# Shaping a minibinder for bacterial glutaredoxin

The target is a bacterial glutaredoxin: MAQITVYALSTCPYCKKAKTLLKELGADFEAIDVDLLPKEEQNKILEIVKKLADSCNPKVNPGFPTIVKGKTIIVGFNETKIKGLV

The starting minibinder is: SSSGNLSADDLESLRFLREQYRIIRKKVDDPGKIKELKDAIDAAEENPDKILEAYYLVVKYLS

Every structure and effect described here is a model's prediction, plausible but unverified by experiment.

## Round 1: S63F

The binder's last residue, Ser63, touches target Gln42 and hydrogen-bonds to Lys39 and Asn43. Does S63F leave the target more firmly bound than the starting design does?

No, the predicted hold is about as firm. Phe63 keeps the backbone bond to target Lys39 and trades the other contacts for Asp35, perhaps an even exchange. The starting sequence remains the working design.

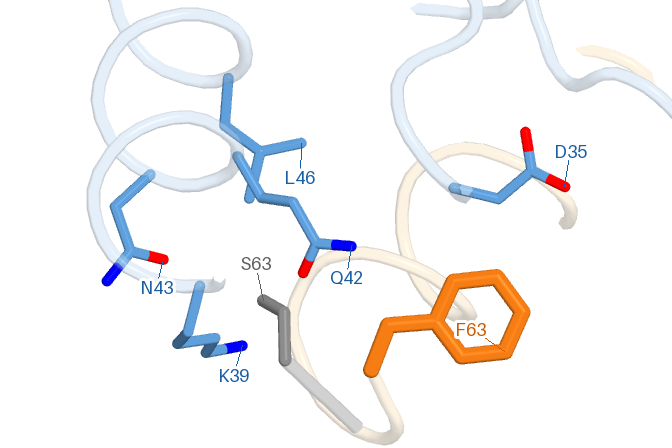
S63F, with the old side chain in gray, the new in orange, and target residues including Asp35, Lys39 and Gln42 in blue. Only one of the repeated predictions is pictured each time, with dashes for its possible hydrogen bonds; the description keeps to bonds found in a majority of the models.

## Round 2: F16M and E53G

Phe16, in the binder's first helix, rests against target Thr11, while Glu53, in its third, hydrogen-bonds to target Asn61. How is binding affected by F16M with E53G?

Negatively, the model predicts. Met16 still reaches Thr11, but Gly53 only grazes target Pro62, and binder Leu52 loses its backbone bond to target Phe64. Glycine may loosen the helix, though either replacement could be responsible.

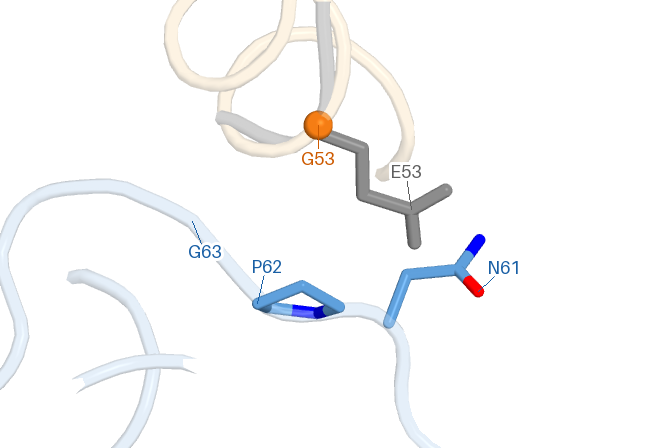
E53G beside target Asn61, Pro62 and Gly63.

## Round 3: S7I

Ser7, in a binder loop, hydrogen-bonds to target Tyr14. Does S7I help, hurt or make no difference?

It makes no real difference to computed binding. Ile7 has no hydroxyl and merely brushes target Tyr14 and Lys17, suggesting that the lost bond contributes little. Serine stays.

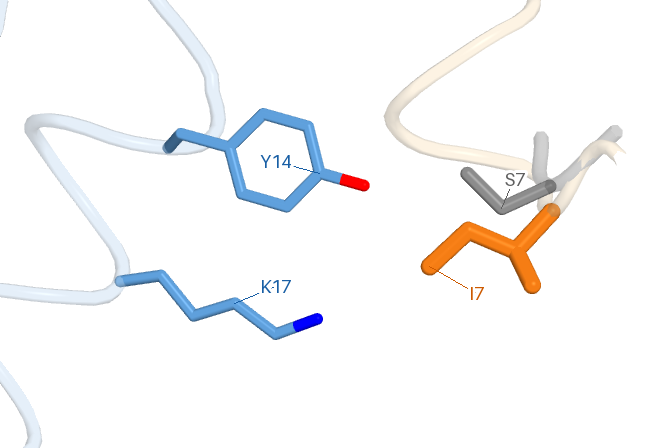
S7I near target Tyr14 and Lys17.

## Round 4: L52E and Y55M

In the third helix, Leu52 lies against target Gly63 and Val75. Nearby Tyr55 covers target Leu9, Thr11 and Cys12 and bonds to the Thr11 backbone. What do L52E and Y55M do to affinity?

Predicted affinity decreases. Glu52 exchanges Val75 for target Gly76, and Met55 loses Thr11 altogether. The cost could come from placing a charge on a largely nonpolar patch, from removing tyrosine's ring and hydroxyl, or both.

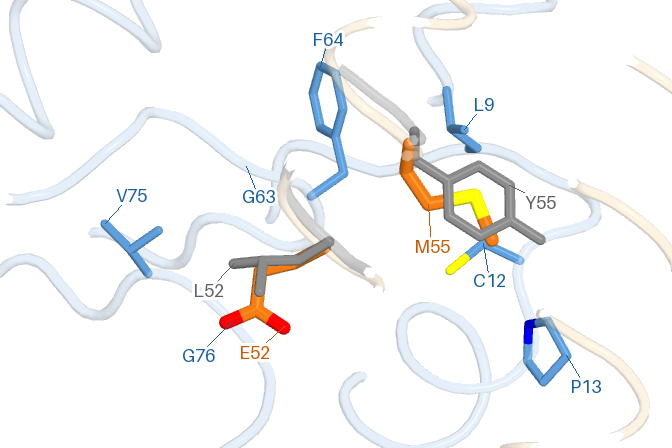
L52E and Y55M among target Leu9, Cys12, Gly63, Val75 and Gly76.

## Round 5: E53Q and S63E

Binder Glu53 bonds to target Asn61, and binder Ser63 to target Lys39 and Asn43. Is E53Q with S63E an upgrade over the working design?

No, it is modelled as a sideways move, and neither is kept. Gln53 preserves the Asn61 bond, which apparently needs no charge. Glu63 hardly reaches Lys39, which now bonds to the backbone of binder Leu62.

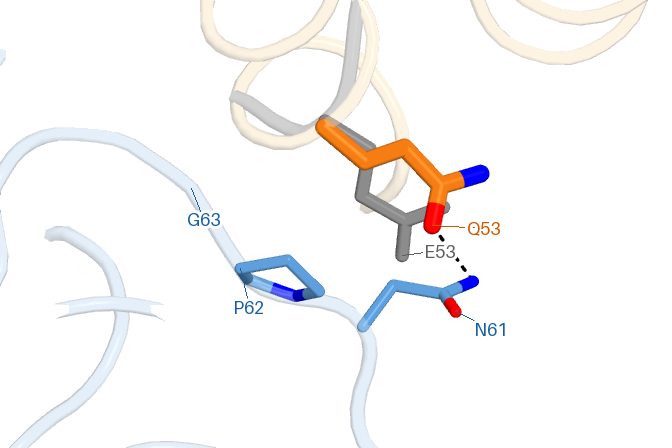
E53Q next to target Asn61 and Pro62.

## Round 6: E53H

Binder Glu53 has target Asn61 as its only steady partner. Should E53H take priority when choosing which binders to make?

Yes, predicted binding rises, and E53H enters the working design. His53 lies against both Asn61 and target Pro62 and hydrogen-bonds to the Pro62 backbone. Flat rings often pack well against proline, which may explain the gain.

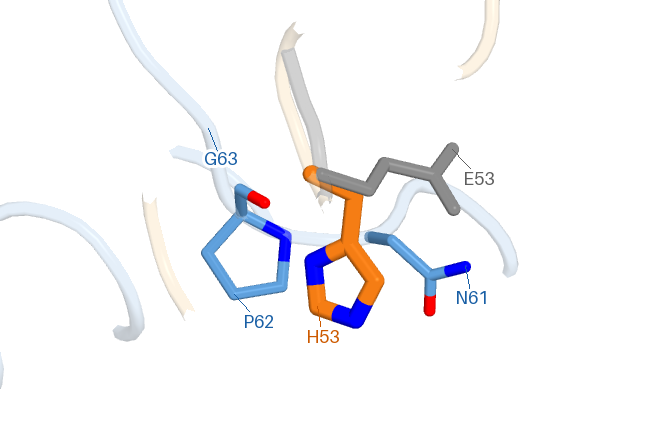
E53H alongside target Asn61, Pro62 and Gly63.

## Round 7: Y56I

Tyr56, in the third helix, nestles among target Leu46, Val49, Pro62 and Phe64 and bonds to the Leu46 backbone. Does Y56I leave the target held more firmly?

No, far less firmly in the prediction, and the model cannot place the binder reliably. Isoleucine is hydrophobic too, but is probably too short to fill this pocket, and it has no hydroxyl to offer.

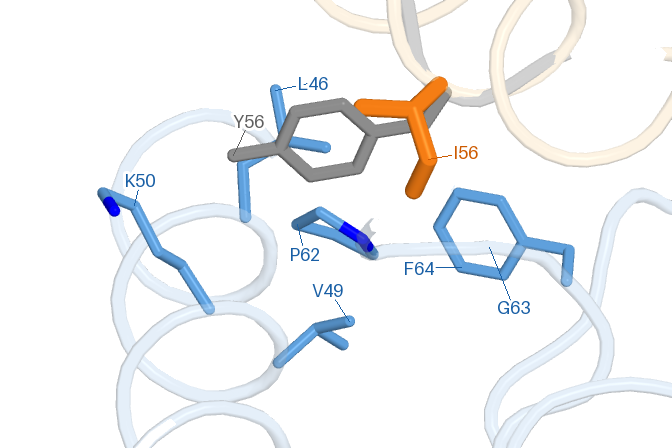
Y56I amid target Leu46, Val49, Pro62 and Phe64.

## Round 8: S13D

Ser13, in the first helix, only skims target Pro13 and Tyr14. How does binding respond to S13D?

Very negatively, by the model's estimate, with no dependable bound arrangement. Serine's faint contacts do not explain so large a loss. Possibly the space is too tight for a larger, charged group that needs water around it.

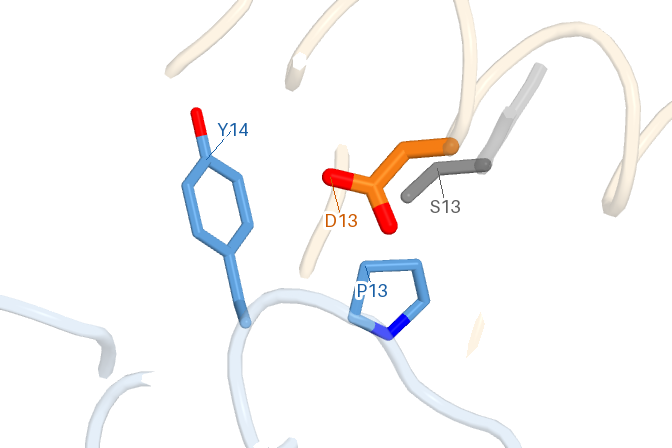
S13D facing target Pro13 and Tyr14.

## Round 9: H53F

Binder His53 leans on target Asn61 and Pro62, bonding to the latter's backbone. Is H53F helpful, harmful or neutral?

Neutral, as predicted here, so histidine stays. Phe53 keeps the packing without the hydrogen bond, and binder Tyr56 loses its bond to target Leu46. This suggests that the ring matters more at position 53 than the polar contact.

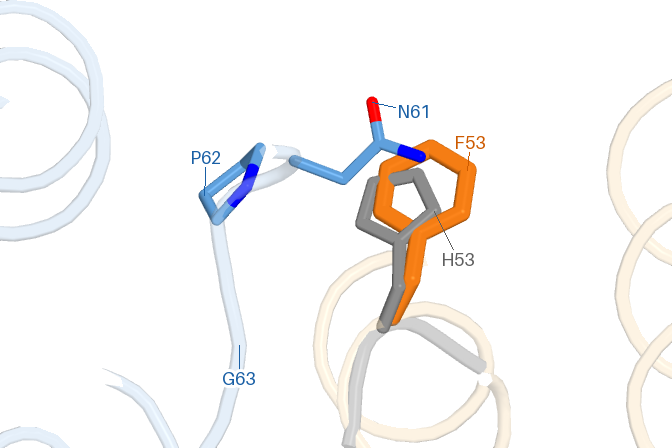
H53F beside target Asn61 and Pro62.

## Round 10: S13N and F16L

Binder Ser13 sits at the fringe of target Pro13 and Tyr14, and binder Phe16 meets target Thr11. What effect do S13N and F16L have on affinity?

Computed affinity drops sharply. Asn13 presses against Pro13 and Tyr14, and Leu16 shifts to Pro13, while binder Ser7, Asp9 and Asp10 lose contacts there. Extra bulk at position 13 may displace the helix, although F16L could share the blame.

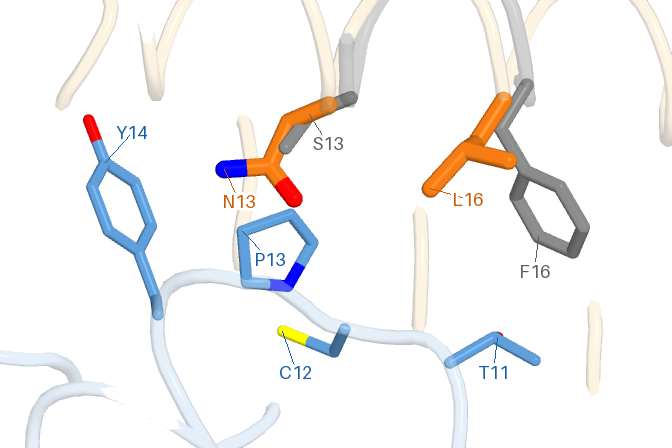
S13N and F16L with target Thr11, Pro13 and Tyr14.

## Round 11: H53K

The ring of binder His53 covers target Asn61 and Pro62. Is H53K an upgrade for binding?

No, it is a large predicted downgrade, and no convincing complex emerges. Lysine lacks a ring, but so did the original glutamate, so its positive charge may be an added problem on this lysine-rich target.

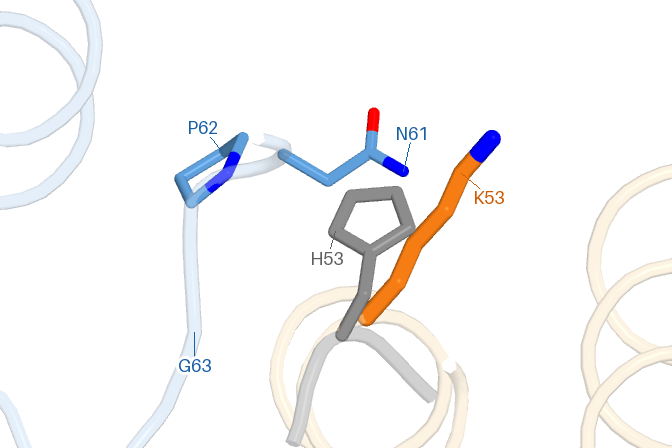
H53K near target Asn61, Pro62 and Gly63.

## Round 12: E12R and L52H

Glu12, in the first helix, touches target Pro13. Binder Leu52 contacts target Gly63 and Val75 and shares a backbone bond with Phe64. Does E12R with L52H deserve priority?

No, expected binding falls steeply, and the binder's placement becomes uncertain. Either the charge reversal or a polar ring beside that backbone bond might be disruptive, but the pair cannot be separated.

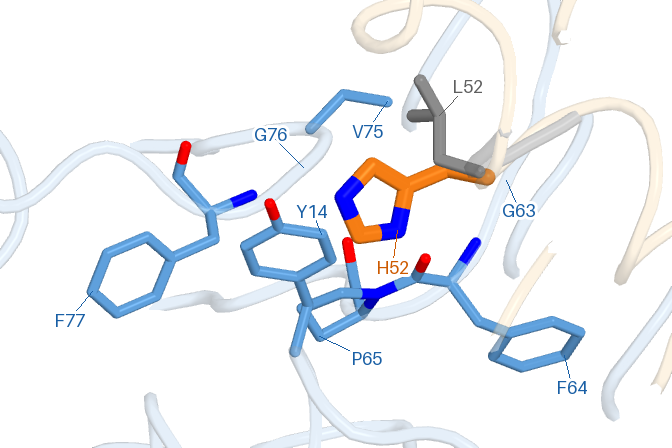
L52H, laid onto the working design's pose, near target Gly63, Phe64 and Val75.

## Round 13: F16Y and Y56E

Binder Phe16 rests on target Thr11, and binder Tyr56 fills the pocket around target Leu46 and Phe64. Do F16Y and Y56E give a firmer grip?

No, the predicted grip is far weaker, with no trustworthy bound structure. Burying glutamate among hydrophobic residues is the likelier cause, given that losing Tyr56 alone is so costly in round 7.

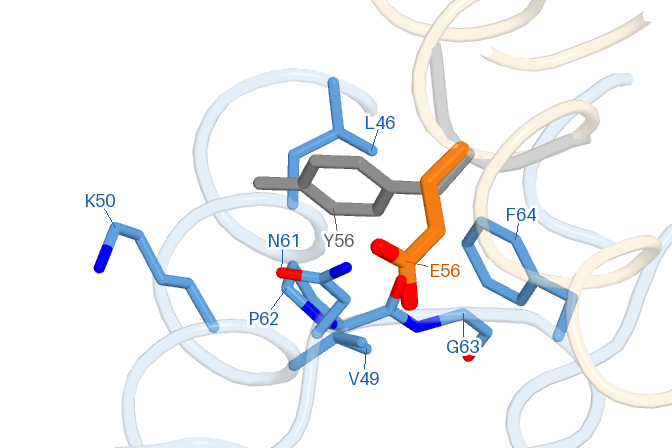
Y56E, laid onto the working design's pose, among target Leu46, Val49, Pro62 and Phe64.

## Round 14: K60M and L62S

Near the end of the third helix, Lys60 touches target Leu46, while binder Leu62 has no lasting target contact. How is binding affected by K60M with L62S?

Positively, according to the model, and both join the working design. Met60 keeps the Leu46 contact, and the Ser62 backbone bonds to target Lys39. Methionine may suit a leucine neighbor better, or serine may let the helix end adjust. Neither can take sole credit.

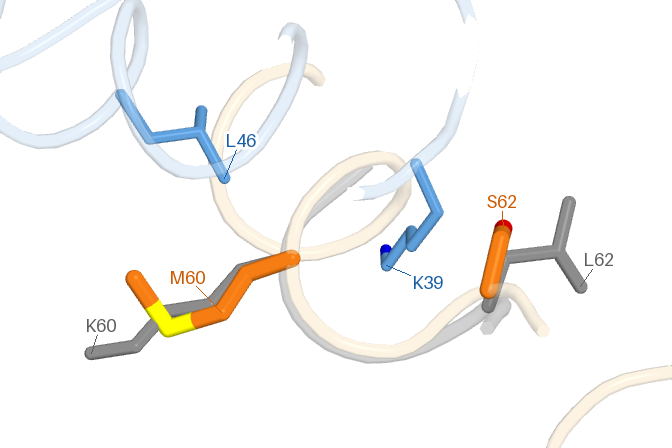
K60M and L62S with target Lys39 and Leu46.

## Round 15: S7N and F16Y

Binder Ser7 bonds to target Tyr14, and binder Phe16 lies against target Thr11. Do S7N and F16Y help, hurt or leave things level?

Predicted binding stays about level, so neither is adopted. Asn7 retains the Tyr14 bond and Tyr16 adds one to Thr11, perhaps only replacing a bond to water. This tolerance also points toward Y56E as the trouble in round 13.

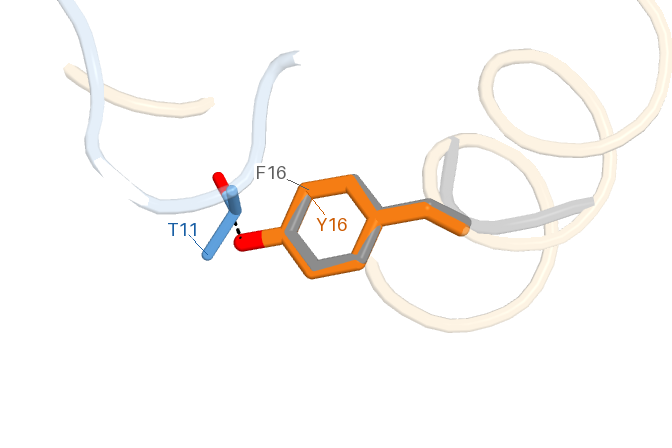
F16Y against target Thr11.

## Round 16: L52P

Binder Leu52 now touches target Gly63 and keeps its backbone bond to Phe64. What does L52P do to affinity?

Modelled affinity increases, and L52P is carried forward. Pro52 retains both contacts and adds target Gly76. Binder Val59 also reaches Phe64, though binder Met60 leaves target Leu46. Proline's compact, rigid ring may fit these glycines closely while steadying the backbone bond.

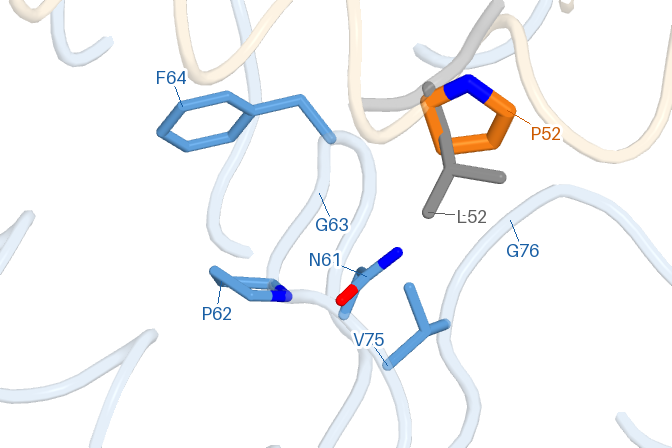
L52P beside target Gly63, Phe64 and Gly76.

## Round 17: P52W

Binder Pro52 sits against target Gly63 and Gly76. Is P52W an upgrade over the working design?

No, it is a computed downgrade. Trp52 keeps those contacts and reaches target Tyr14 and Phe77, but binder Asp10 stops packing against Tyr14. Crowding or lost rigidity may outweigh the added surface.

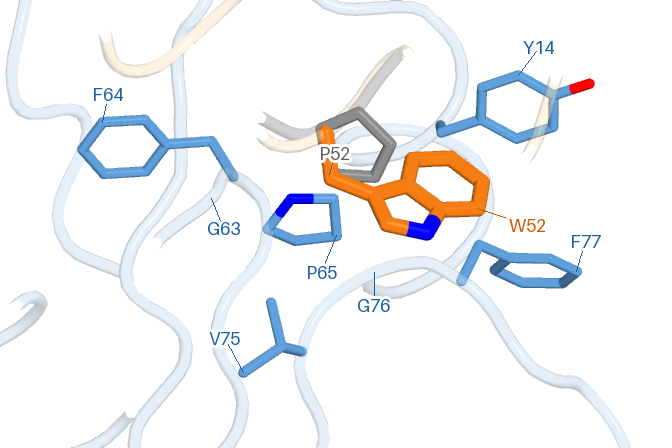
P52W among target Tyr14, Gly63, Gly76 and Phe77.

## Round 18: E12N and F16T

Binder Glu12 and Phe16 touch target Pro13 and Thr11, respectively. Should E12N with F16T move up the list of binders to make?

No, move it down, as predicted binding falls. Asn12 scarcely meets Pro13, and Thr16 has no consistent partner. Both side chains are probably too short, though their separate costs are unknown.

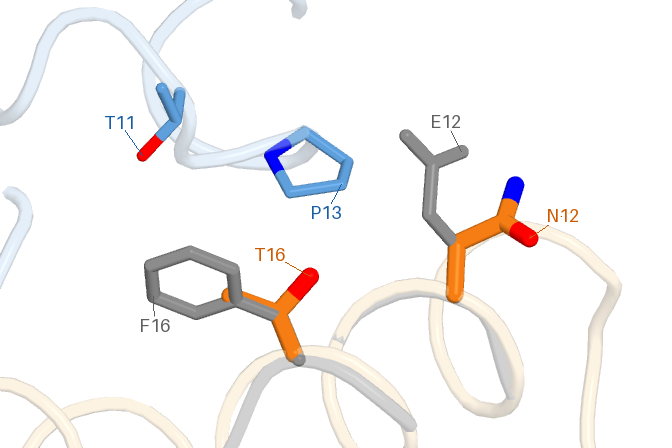
E12N and F16T opposite target Thr11 and Pro13.

## What this target wants

The best design combines L52P, E53H, K60M and L62S, and is predicted to bind far better than the start: SSSGNLSADDLESLRFLREQYRIIRKKVDDPGKIKELKDAIDAAEENPDKIPHAYYLVVMYSS

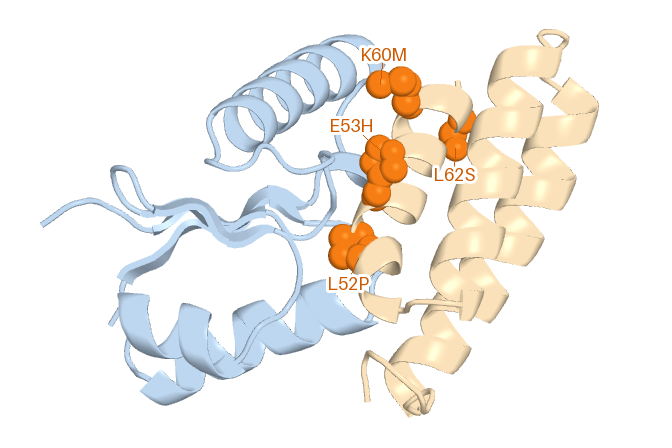
The final complex, with the target in pale blue, the binder in pale orange and side chains that differ from the start as orange spheres.

The predictions favor an interface built around the binder's third helix. They call for tyrosine at 56 in the pocket of target Leu46, Val49, Pro62 and Phe64, compact proline at 52 against the target's glycines, and histidine or phenylalanine at 53 over target Pro62. Binder Tyr55 and Val59 cover target Leu9, and binder Met60 and Ser62 are favored as a pair.

On the first helix, the predictions prefer small serine at 13 and an aromatic ring at 16, while Asp9 pairs with target Lys17 and Asp10 bonds to target Tyr14. Binder positions 7 and 63 appear tolerant.

The replacements to avoid are those that remove the ring at 56, put lysine at 53, enlarge or charge position 13, or bring tryptophan to 52. Glycine at 53, methionine at 55, polar residues at 52 and nonaromatic residues at 16 also look unfavorable, though that evidence comes only from paired replacements.